The target is the UPF0235 protein DCC70_05020 from Pseudomonadota.

Target sequence: MRVAAQPGAARAEVVGEHDGCLKLRVTSPATGGRANDAIVRLLAERLGVPVRSVRLVAGQSARRKLVEVAAPFEAGALEALLYQGARP

Starting binder: MSRLERALERALRELLPDYTLVRREVLPDADGRPAGYYWEFQGPDGRPFHVALDVPEFRRLGLRRFRRAVERALRAYRGRAAPLRHRILVDVQQ

Co-folded model of the target and the binder:
């Protein structure tokens, strides 16, 4: 399963699936790794895994990024993450 | 396939002679240029081995450092049971 992030929110949020990617909006300024750190923390929080188990493995300077989660999480957690952007 | 992607894949096949490439992805930047690569291999025991490359980082470190990093990861992978890992492709705009 792939996840895409959408830009433009006041805070990072999940807005749904597009093209097989999880869409995330980020609020961080375009500074080095701050947006990347926000993505890692958001996924760790939402999947309920340690932050250290989540890392950006490619695309550090790209719009599309590959993230690895090296910890177990509940089977429905990723599906729940995909639908959270549609909830108020 | 770009010349860089071809050269990197050749290096990976030299490092992973008993592995089968089963998936590759290009991670484009905003201009459509490759900013990252991802390869998934299947080993002879059926376990996956994944290689990811950030292009700007590669340009700073070079092929020799990339090969050594893959060799280190491969040694660790062969010596231990691989934990469950999920790959998530994220599309981010700022």
């Amino acid at each position: 399963m792939r996840v895409a992030a959408q830009p433009g929110a006041a805070r990072a949020e999940v807005v749904g699936e597009h093209d097989g990617c999880l869409k995330l909006r980020v609020t961080s300024p375009a500074t080095g790794g701050r947006a990347n750190d926000a993505i890692v923390r958001l996924l760790a929080e939402r999947l309920g895994v340690p932050v250290r188990s989540v890392r950006l493995v490619a695309g550090q300077s790209a719009r599309r990024k590959l993230v690895e989660v090296a910890a177990p999480f509940e089977a429905g957690a990723l599906e729940a993450l995909l639908y959270q952007g549609a909830r108020p | 396939m770009s010349r860089l992607e071809r050269a990197l894949e050749r290096a990976l096949r030299e490092l992973l002679p008993d592995y089968t490439l089963v998936r590759r992805e290009v991670l484009p930047d905003a201009d459509g240029r490759p900013a990252g690569y991802y390869w998934e291999f299947q080993g002879p025991d059926g376990r996956p081995f994944h290689v990811a490359l950030d292009v700007p980082e590669f340009r700073r470190l070079g092929l020799r450092r990339f090969r050594r990093a893959v060799e280190r990861a491969l040694r660790a992978y062969r010596g231990r049971a691989a934990p469950l890992r999920h790959r998530i492709l994220v599309d981010v705009q700022q």

Every structure and binding outcome here comes from computational prediction rather than measurement.

## Position 86

The starting binder has no reliable placement on the target, so its contacts are unknown. What does H86F, in its fourth strand, do? Predicted binding stays about the same, and the placement remains uncertain. The starting sequence remains the working design.

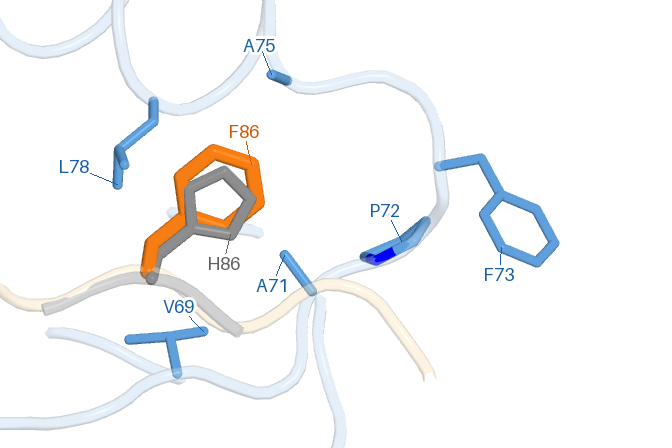
H86F near target Val69, Phe73 and Leu78, with the old side chain gray, the new one orange and target residues blue. In every panel, a dashed line is a polar contact in that particular model; the text follows the consensus of the predictions, so the two can differ.

## Position 92

Does V92W, a much bulkier residue on the same strand, make a difference? This mutant is predicted to bind no better or worse. It too lacks dependable contacts, and the valine stays.

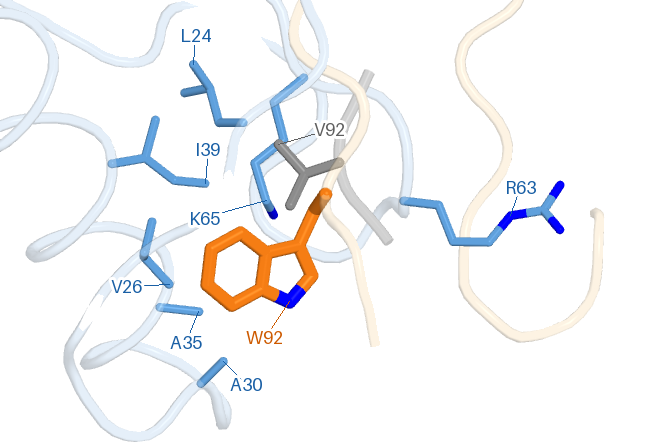
V92W with target Leu24, Val26 and Ile39.

## Positions 29 and 91

What about removing two negative charges, with D29N in a loop and D91K in the fourth strand? Again, predicted binding hardly moves. The binder's placement is still unresolved, and neither mutation is kept.

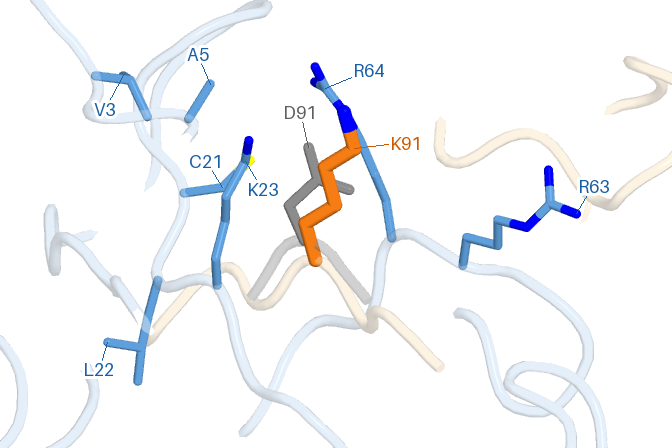
D91K with target Lys23, Arg63 and Arg64.

## Position 87

How does R87H fare, trading a long, charged side chain in the fourth strand for a compact ring? It is predicted to bind far better and becomes the working design. The binder now docks convincingly, with its His87 resting against target Leu66 and Glu68 and hydrogen-bonding to the latter. Histidine probably suits this partly greasy, partly acidic patch, though the contacts don't explain why arginine does so poorly.

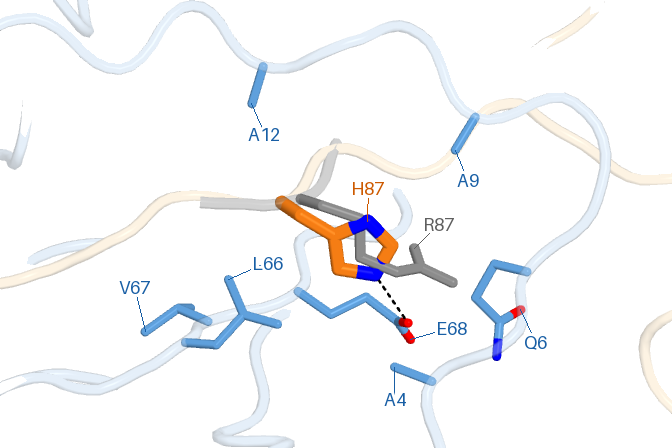
R87H with target Leu66, Val67 and Glu68.

## Positions 28 and 53

The binder's Pro28, in the first strand, grazes target Ala62, Arg63 and Arg64, while its Leu53, in the third, brushes target Met1, Arg2 and Ala58. What follows from P28E with L53R?

The pair is predicted to bind better, and both join the working design. The binder shifts: its Glu28 forms a backbone hydrogen bond with target Arg63, and its Arg23 gains a salt bridge to target Asp19. Binder Arg53 only skims target Ala58. Replacing proline may free the backbone to pair, but the two mutations' contributions can't be separated.

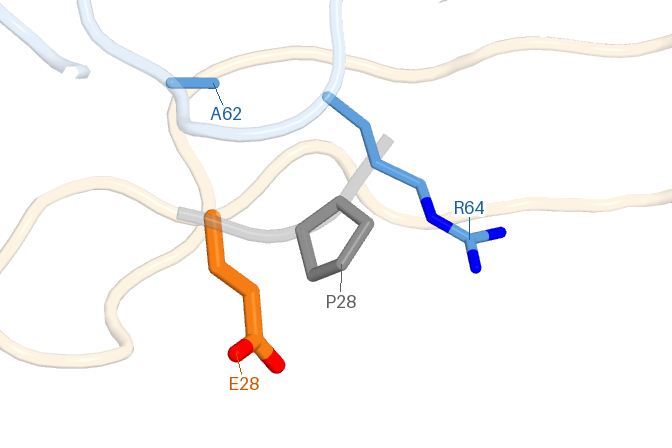
P28E with target Ala62 and Arg64.

## Position 28

Binder Glu28 holds target Arg63 through the backbone, so does its side chain matter? With E28L, the mutant is predicted to bind far worse. The leucine merely brushes target Ala62 and Arg64, and both the backbone bond and the salt bridge to target Asp19 disappear. Glutamate seems to favor this arrangement indirectly, so removing proline is not the whole story.

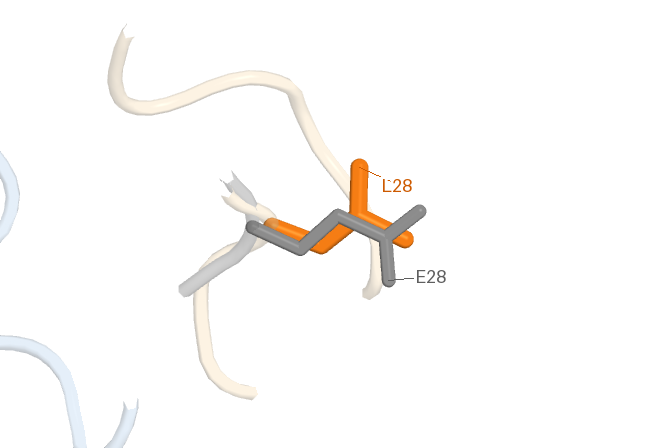
E28L, with the old binder overlaid on the new pose and no target residue near enough to draw.

## Position 89

Leu89, in the binder's fourth strand, lies against target Cys21 and Leu66 and pairs with the backbone of target Leu22. What happens with L89A? Predicted binding is far worse. Alanine keeps the backbone bond and the Cys21 contact but loses Leu66, and neighboring binder Val90 loses some packing too. Leucine's hydrophobic bulk probably helps seat the strand.

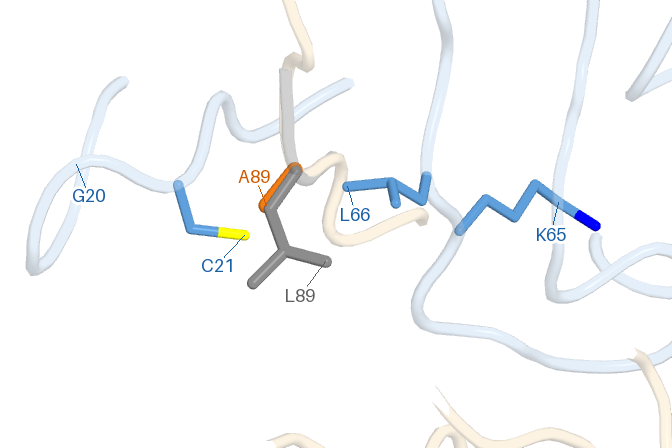
L89A with target Cys21 and Leu66.

## Positions 91 and 93

Binder Asp91 forms salt bridges with target Arg63 and Arg64, and binder Gln93 leans on target Arg25. Both also bond to the target's backbone. How do D91I and Q93E do together?

They are predicted to bind worse. The backbone bonds survive, the isoleucine touches target His18, Cys21 and Arg64, and the glutamate gains a salt bridge to target Arg25. Those gains may not repay the loss of aspartate's charge pairing.

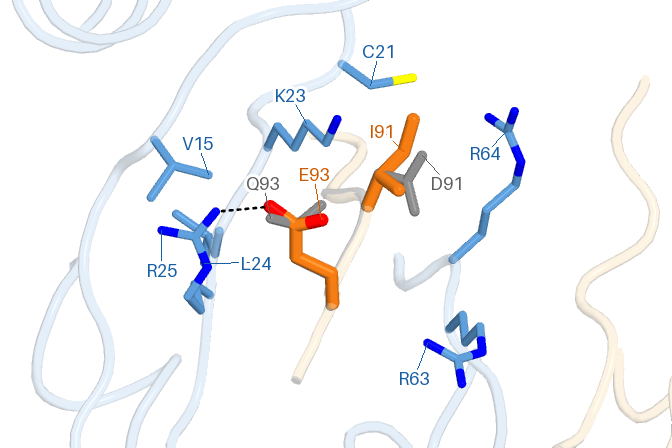
D91I and Q93E with target Cys21, Arg25, Arg63 and Arg64.

## Position 54

Asp54, in the binder's third strand, touches target Ala58 and hydrogen-bonds to the backbone of the target's loop at Gly59 and Gln60. What does D54A do? The mutant is predicted to bind worse. Alanine meets target Val57 instead, and its methyl group cannot make those hydrogen bonds, which probably loosens the hold on the loop.

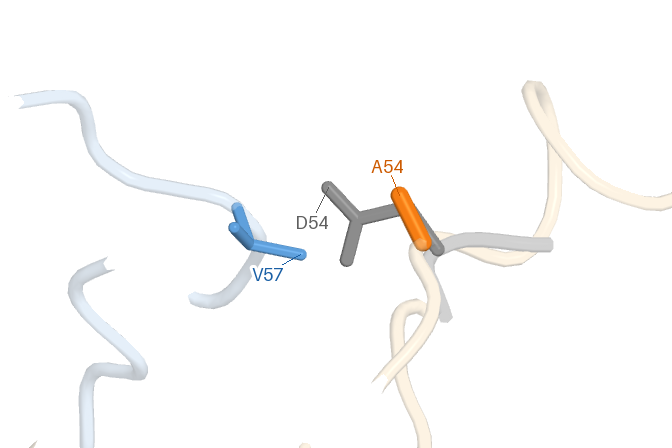
D54A near target Val57, with the old binder overlaid on the new pose.

## Positions 90 and 94

Binder Val90 nestles among target Leu22, Leu24, Lys65 and Val67, and the binder's terminal Gln94 touches target Ser28. What comes of V90F with Q94D?

Binding is predicted to be worse. The ring reaches target Ile39 and Leu43 but no longer packs against Lys65, while the aspartate meets target Pro29 and hydrogen-bonds to Ala30. The extra bulk might displace the strand, though either mutation could be responsible.

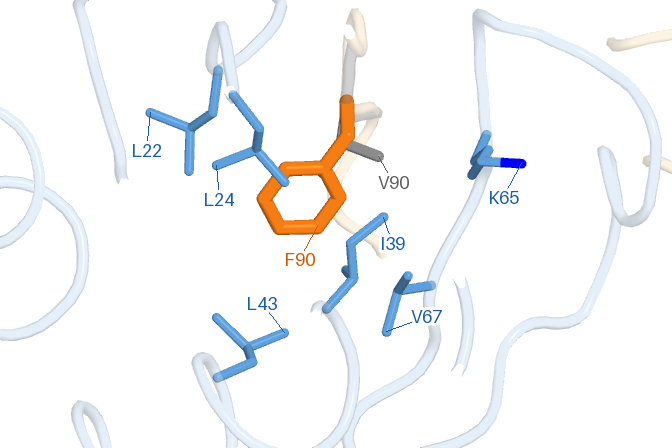
V90F with target Leu22, Leu24, Ile39 and Leu43.

## Positions 25 and 91

Binder Glu25 pairs with target Arg64 but sits near the like-charged target Asp19, and binder Asp91 bridges target Arg63 and Arg64. What if E25S and D91N neutralize both?

This mutant is predicted to bind far worse. The salt bridges give way to hydrogen bonds, serine's to target Arg64 and asparagine's to target Arg63. These arginines appear to prefer negatively charged partners.

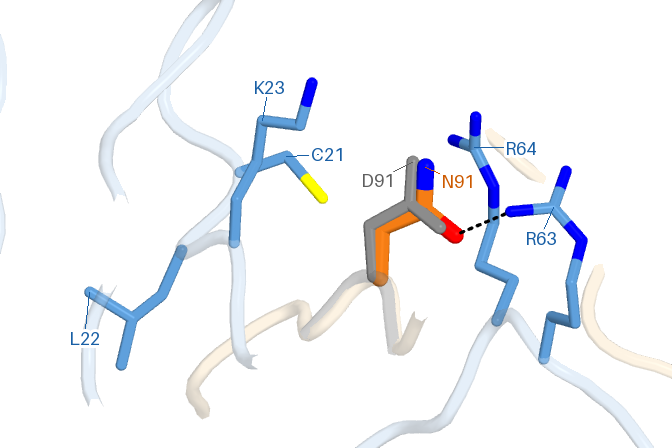
D91N with target Arg63 and Arg64.

## Leucine at 87

Binder His87 touches target Leu66 and hydrogen-bonds to target Glu68. How does the hydrophobic swap H87L compare? It is predicted to bind far worse. Leucine still touches Glu68 but loses the hydrogen bond and the Leu66 contact, suggesting that this acid needs a polar neighbor.

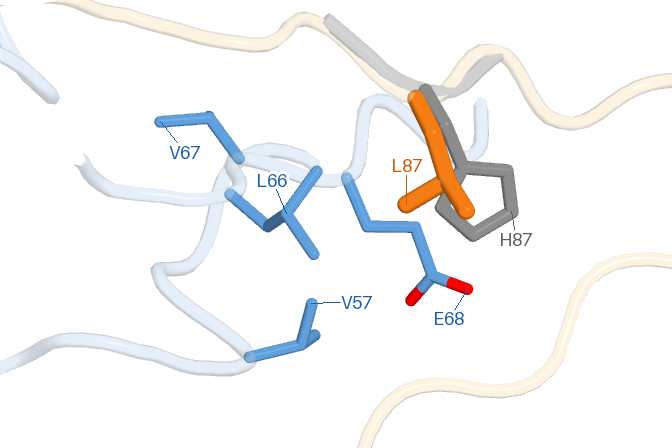
H87L with target Leu66 and Glu68.

## Positions 54 and 84

Binder Asp54 bonds to target Gly59 and Gln60, and Leu84, in a binder loop, touches target Pro72. What do the conservative D54E and L84I do?

Together they are predicted to bind far worse. Isoleucine keeps the Pro72 contact, while glutamate touches target Ala58 without the hydrogen bonds. Aspartate's shorter reach may be what fits this loop, although L84I could share the blame.

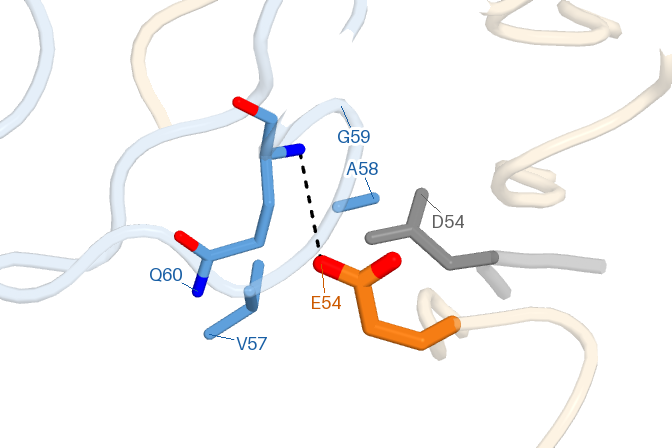
D54E with target Ala58, Gly59 and Gln60.

## Positions 25 and 54

With binder Glu25 paired to target Arg64 and binder Asp54 holding the target's Gly59 and Gln60, what follows from E25D plus D54A?

The prediction is for far worse binding. The shorter acid keeps its salt bridge, but alanine only grazes target Val57, and binder Glu28 loses its backbone bond. The drop exceeds that of D54A alone, so E25D probably adds a cost.

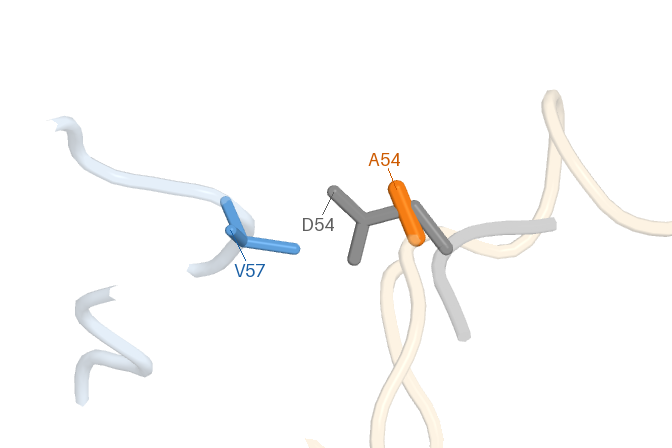
D54A beside target Val57, with the old binder superimposed on the new pose.

## Positions 87 and 93

Binder His87 hydrogen-bonds to target Glu68, and binder Gln93 rests on target Arg25. How do H87K and Q93H fare?

The mutant is predicted to bind better and becomes the working design. Lysine keeps contact with target Leu66 and forms a salt bridge with Glu68. The new histidine lies against target Lys23, preserving the backbone bonds to target Leu24 and Val26. The charge pair plausibly helps, though Q93H may contribute too.

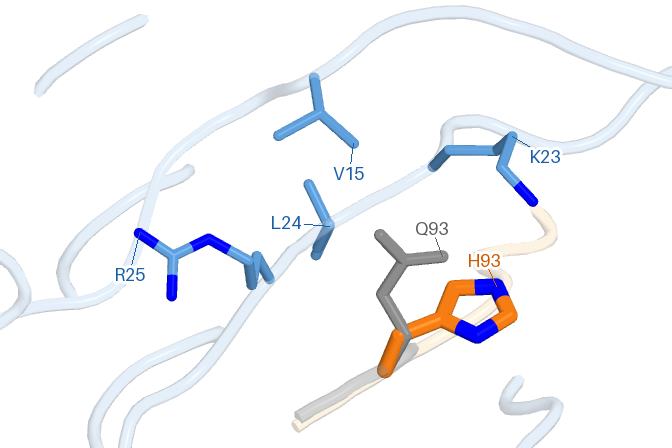
Q93H with target Lys23, Leu24 and Arg25.

## Glutamine at 87

Binder Lys87 now spans target Leu66 and Glu68. What does the neutral K87Q change? Predicted binding gets worse. Glutamine touches both residues but offers a hydrogen bond in place of the salt bridge, which suggests that lysine's charge is useful here.

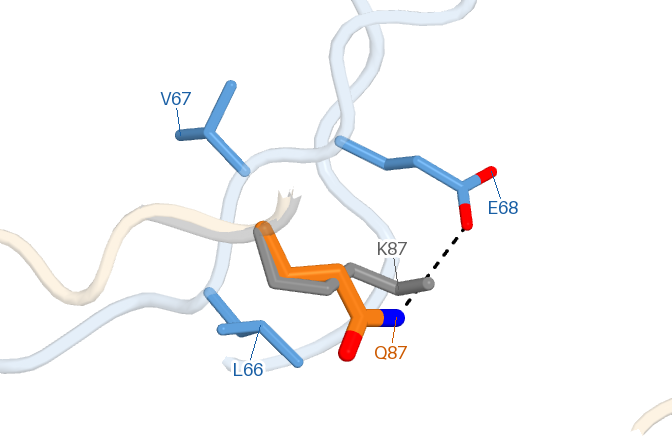
K87Q with target Leu66 and Glu68.

## Positions 23 and 90

Binder Arg23 forms a salt bridge with target Asp19, and binder Val90 sits against target Leu22, Leu24, Lys65 and Val67. What happens with R23E and V90E?

The mutant is predicted to bind far worse and can no longer be placed reliably. Repulsion from Asp19 and a charge forced among hydrophobic residues are both plausible causes, but neither is isolated.

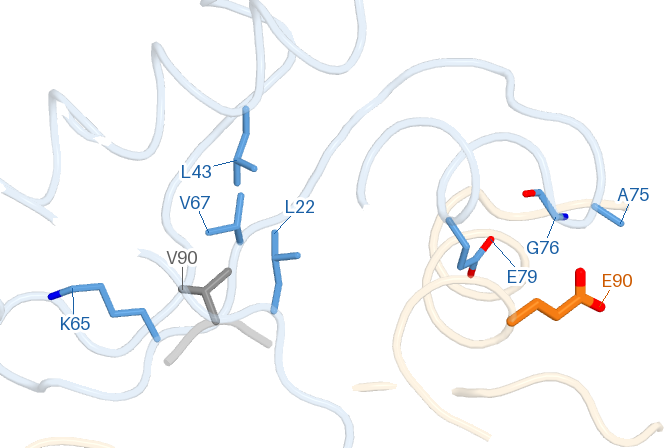
V90E near target Leu22, Leu43 and Val67, with the mutant overlaid on the earlier design's pose.

## Positions 29 and 87

Binder Asp29 skims target Thr31, Ser61 and Ala62, while binder Lys87 pairs with target Glu68. Where do D29F and K87H lead?

Binding is predicted to be far worse. Phenylalanine finds no lasting contact, histidine reduces the salt bridge to a hydrogen bond, and links to target Asp19, Gln60 and Arg63 are lost elsewhere. Losing lysine probably hurts, but D29F may also unsettle the binder.

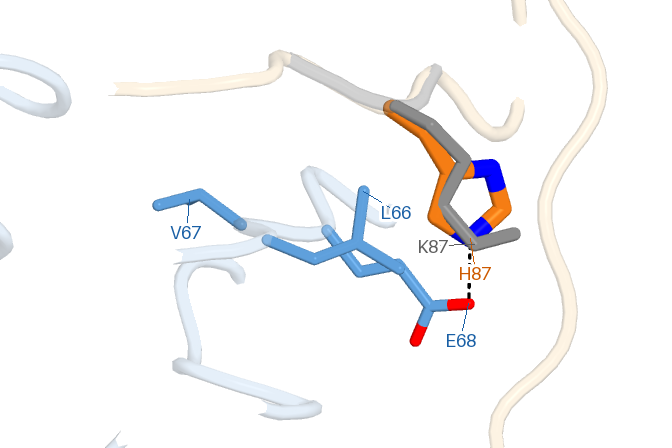
K87H with target Leu66, Val67 and Glu68.

## What this target wants

The best design carries P28E, L53R, R87K and Q93H, and is predicted to bind far better than the start.

Final binder: MSRLERALERALRELLPDYTLVRREVLEDADGRPAGYYWEFQGPDGRPFHVARDVPEFRRLGLRRFRRAVERALRAYRGRAAPLRHKILVDVHQ

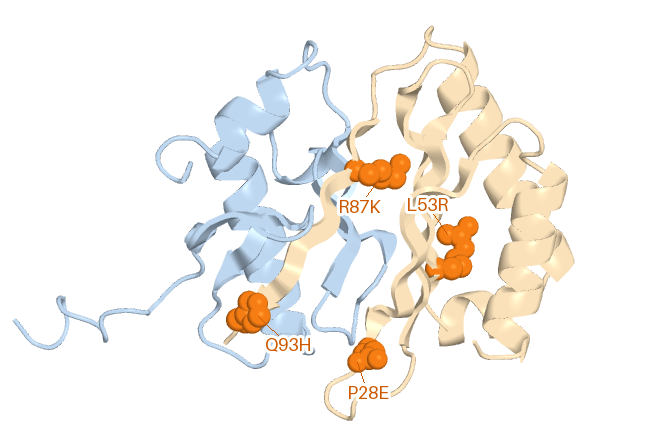
The final complex, with the target pale blue, the binder pale orange and side chains that differ from the start as orange spheres.

The predictions favor a binder whose fourth strand, across positions 86 to 93, pairs with the target's backbone on both sides. Its hydrophobic Ile88, Leu89, Val90 and Val92 supply much of the packing. Leucine is favored over alanine at 89, and mutants carrying a ring or a charge at 90 fare worse, though each has a second mutation.

At binder position 87, the preference is for a side chain that lies along target Leu66 and bonds to Glu68. Lysine does best, leucine does poorly, and the starting arginine suggests that charge alone is not enough. The predictions also favor binder Glu25 and Asp91 facing target Arg64, binder Arg23 facing target Asp19, and binder Glu28 and Asp54 at the target's loop from Gly59 to Arg63. They argue against neutralizing those acids or changing the reach of binder Glu25 and Asp54, even when a replacement makes new contacts.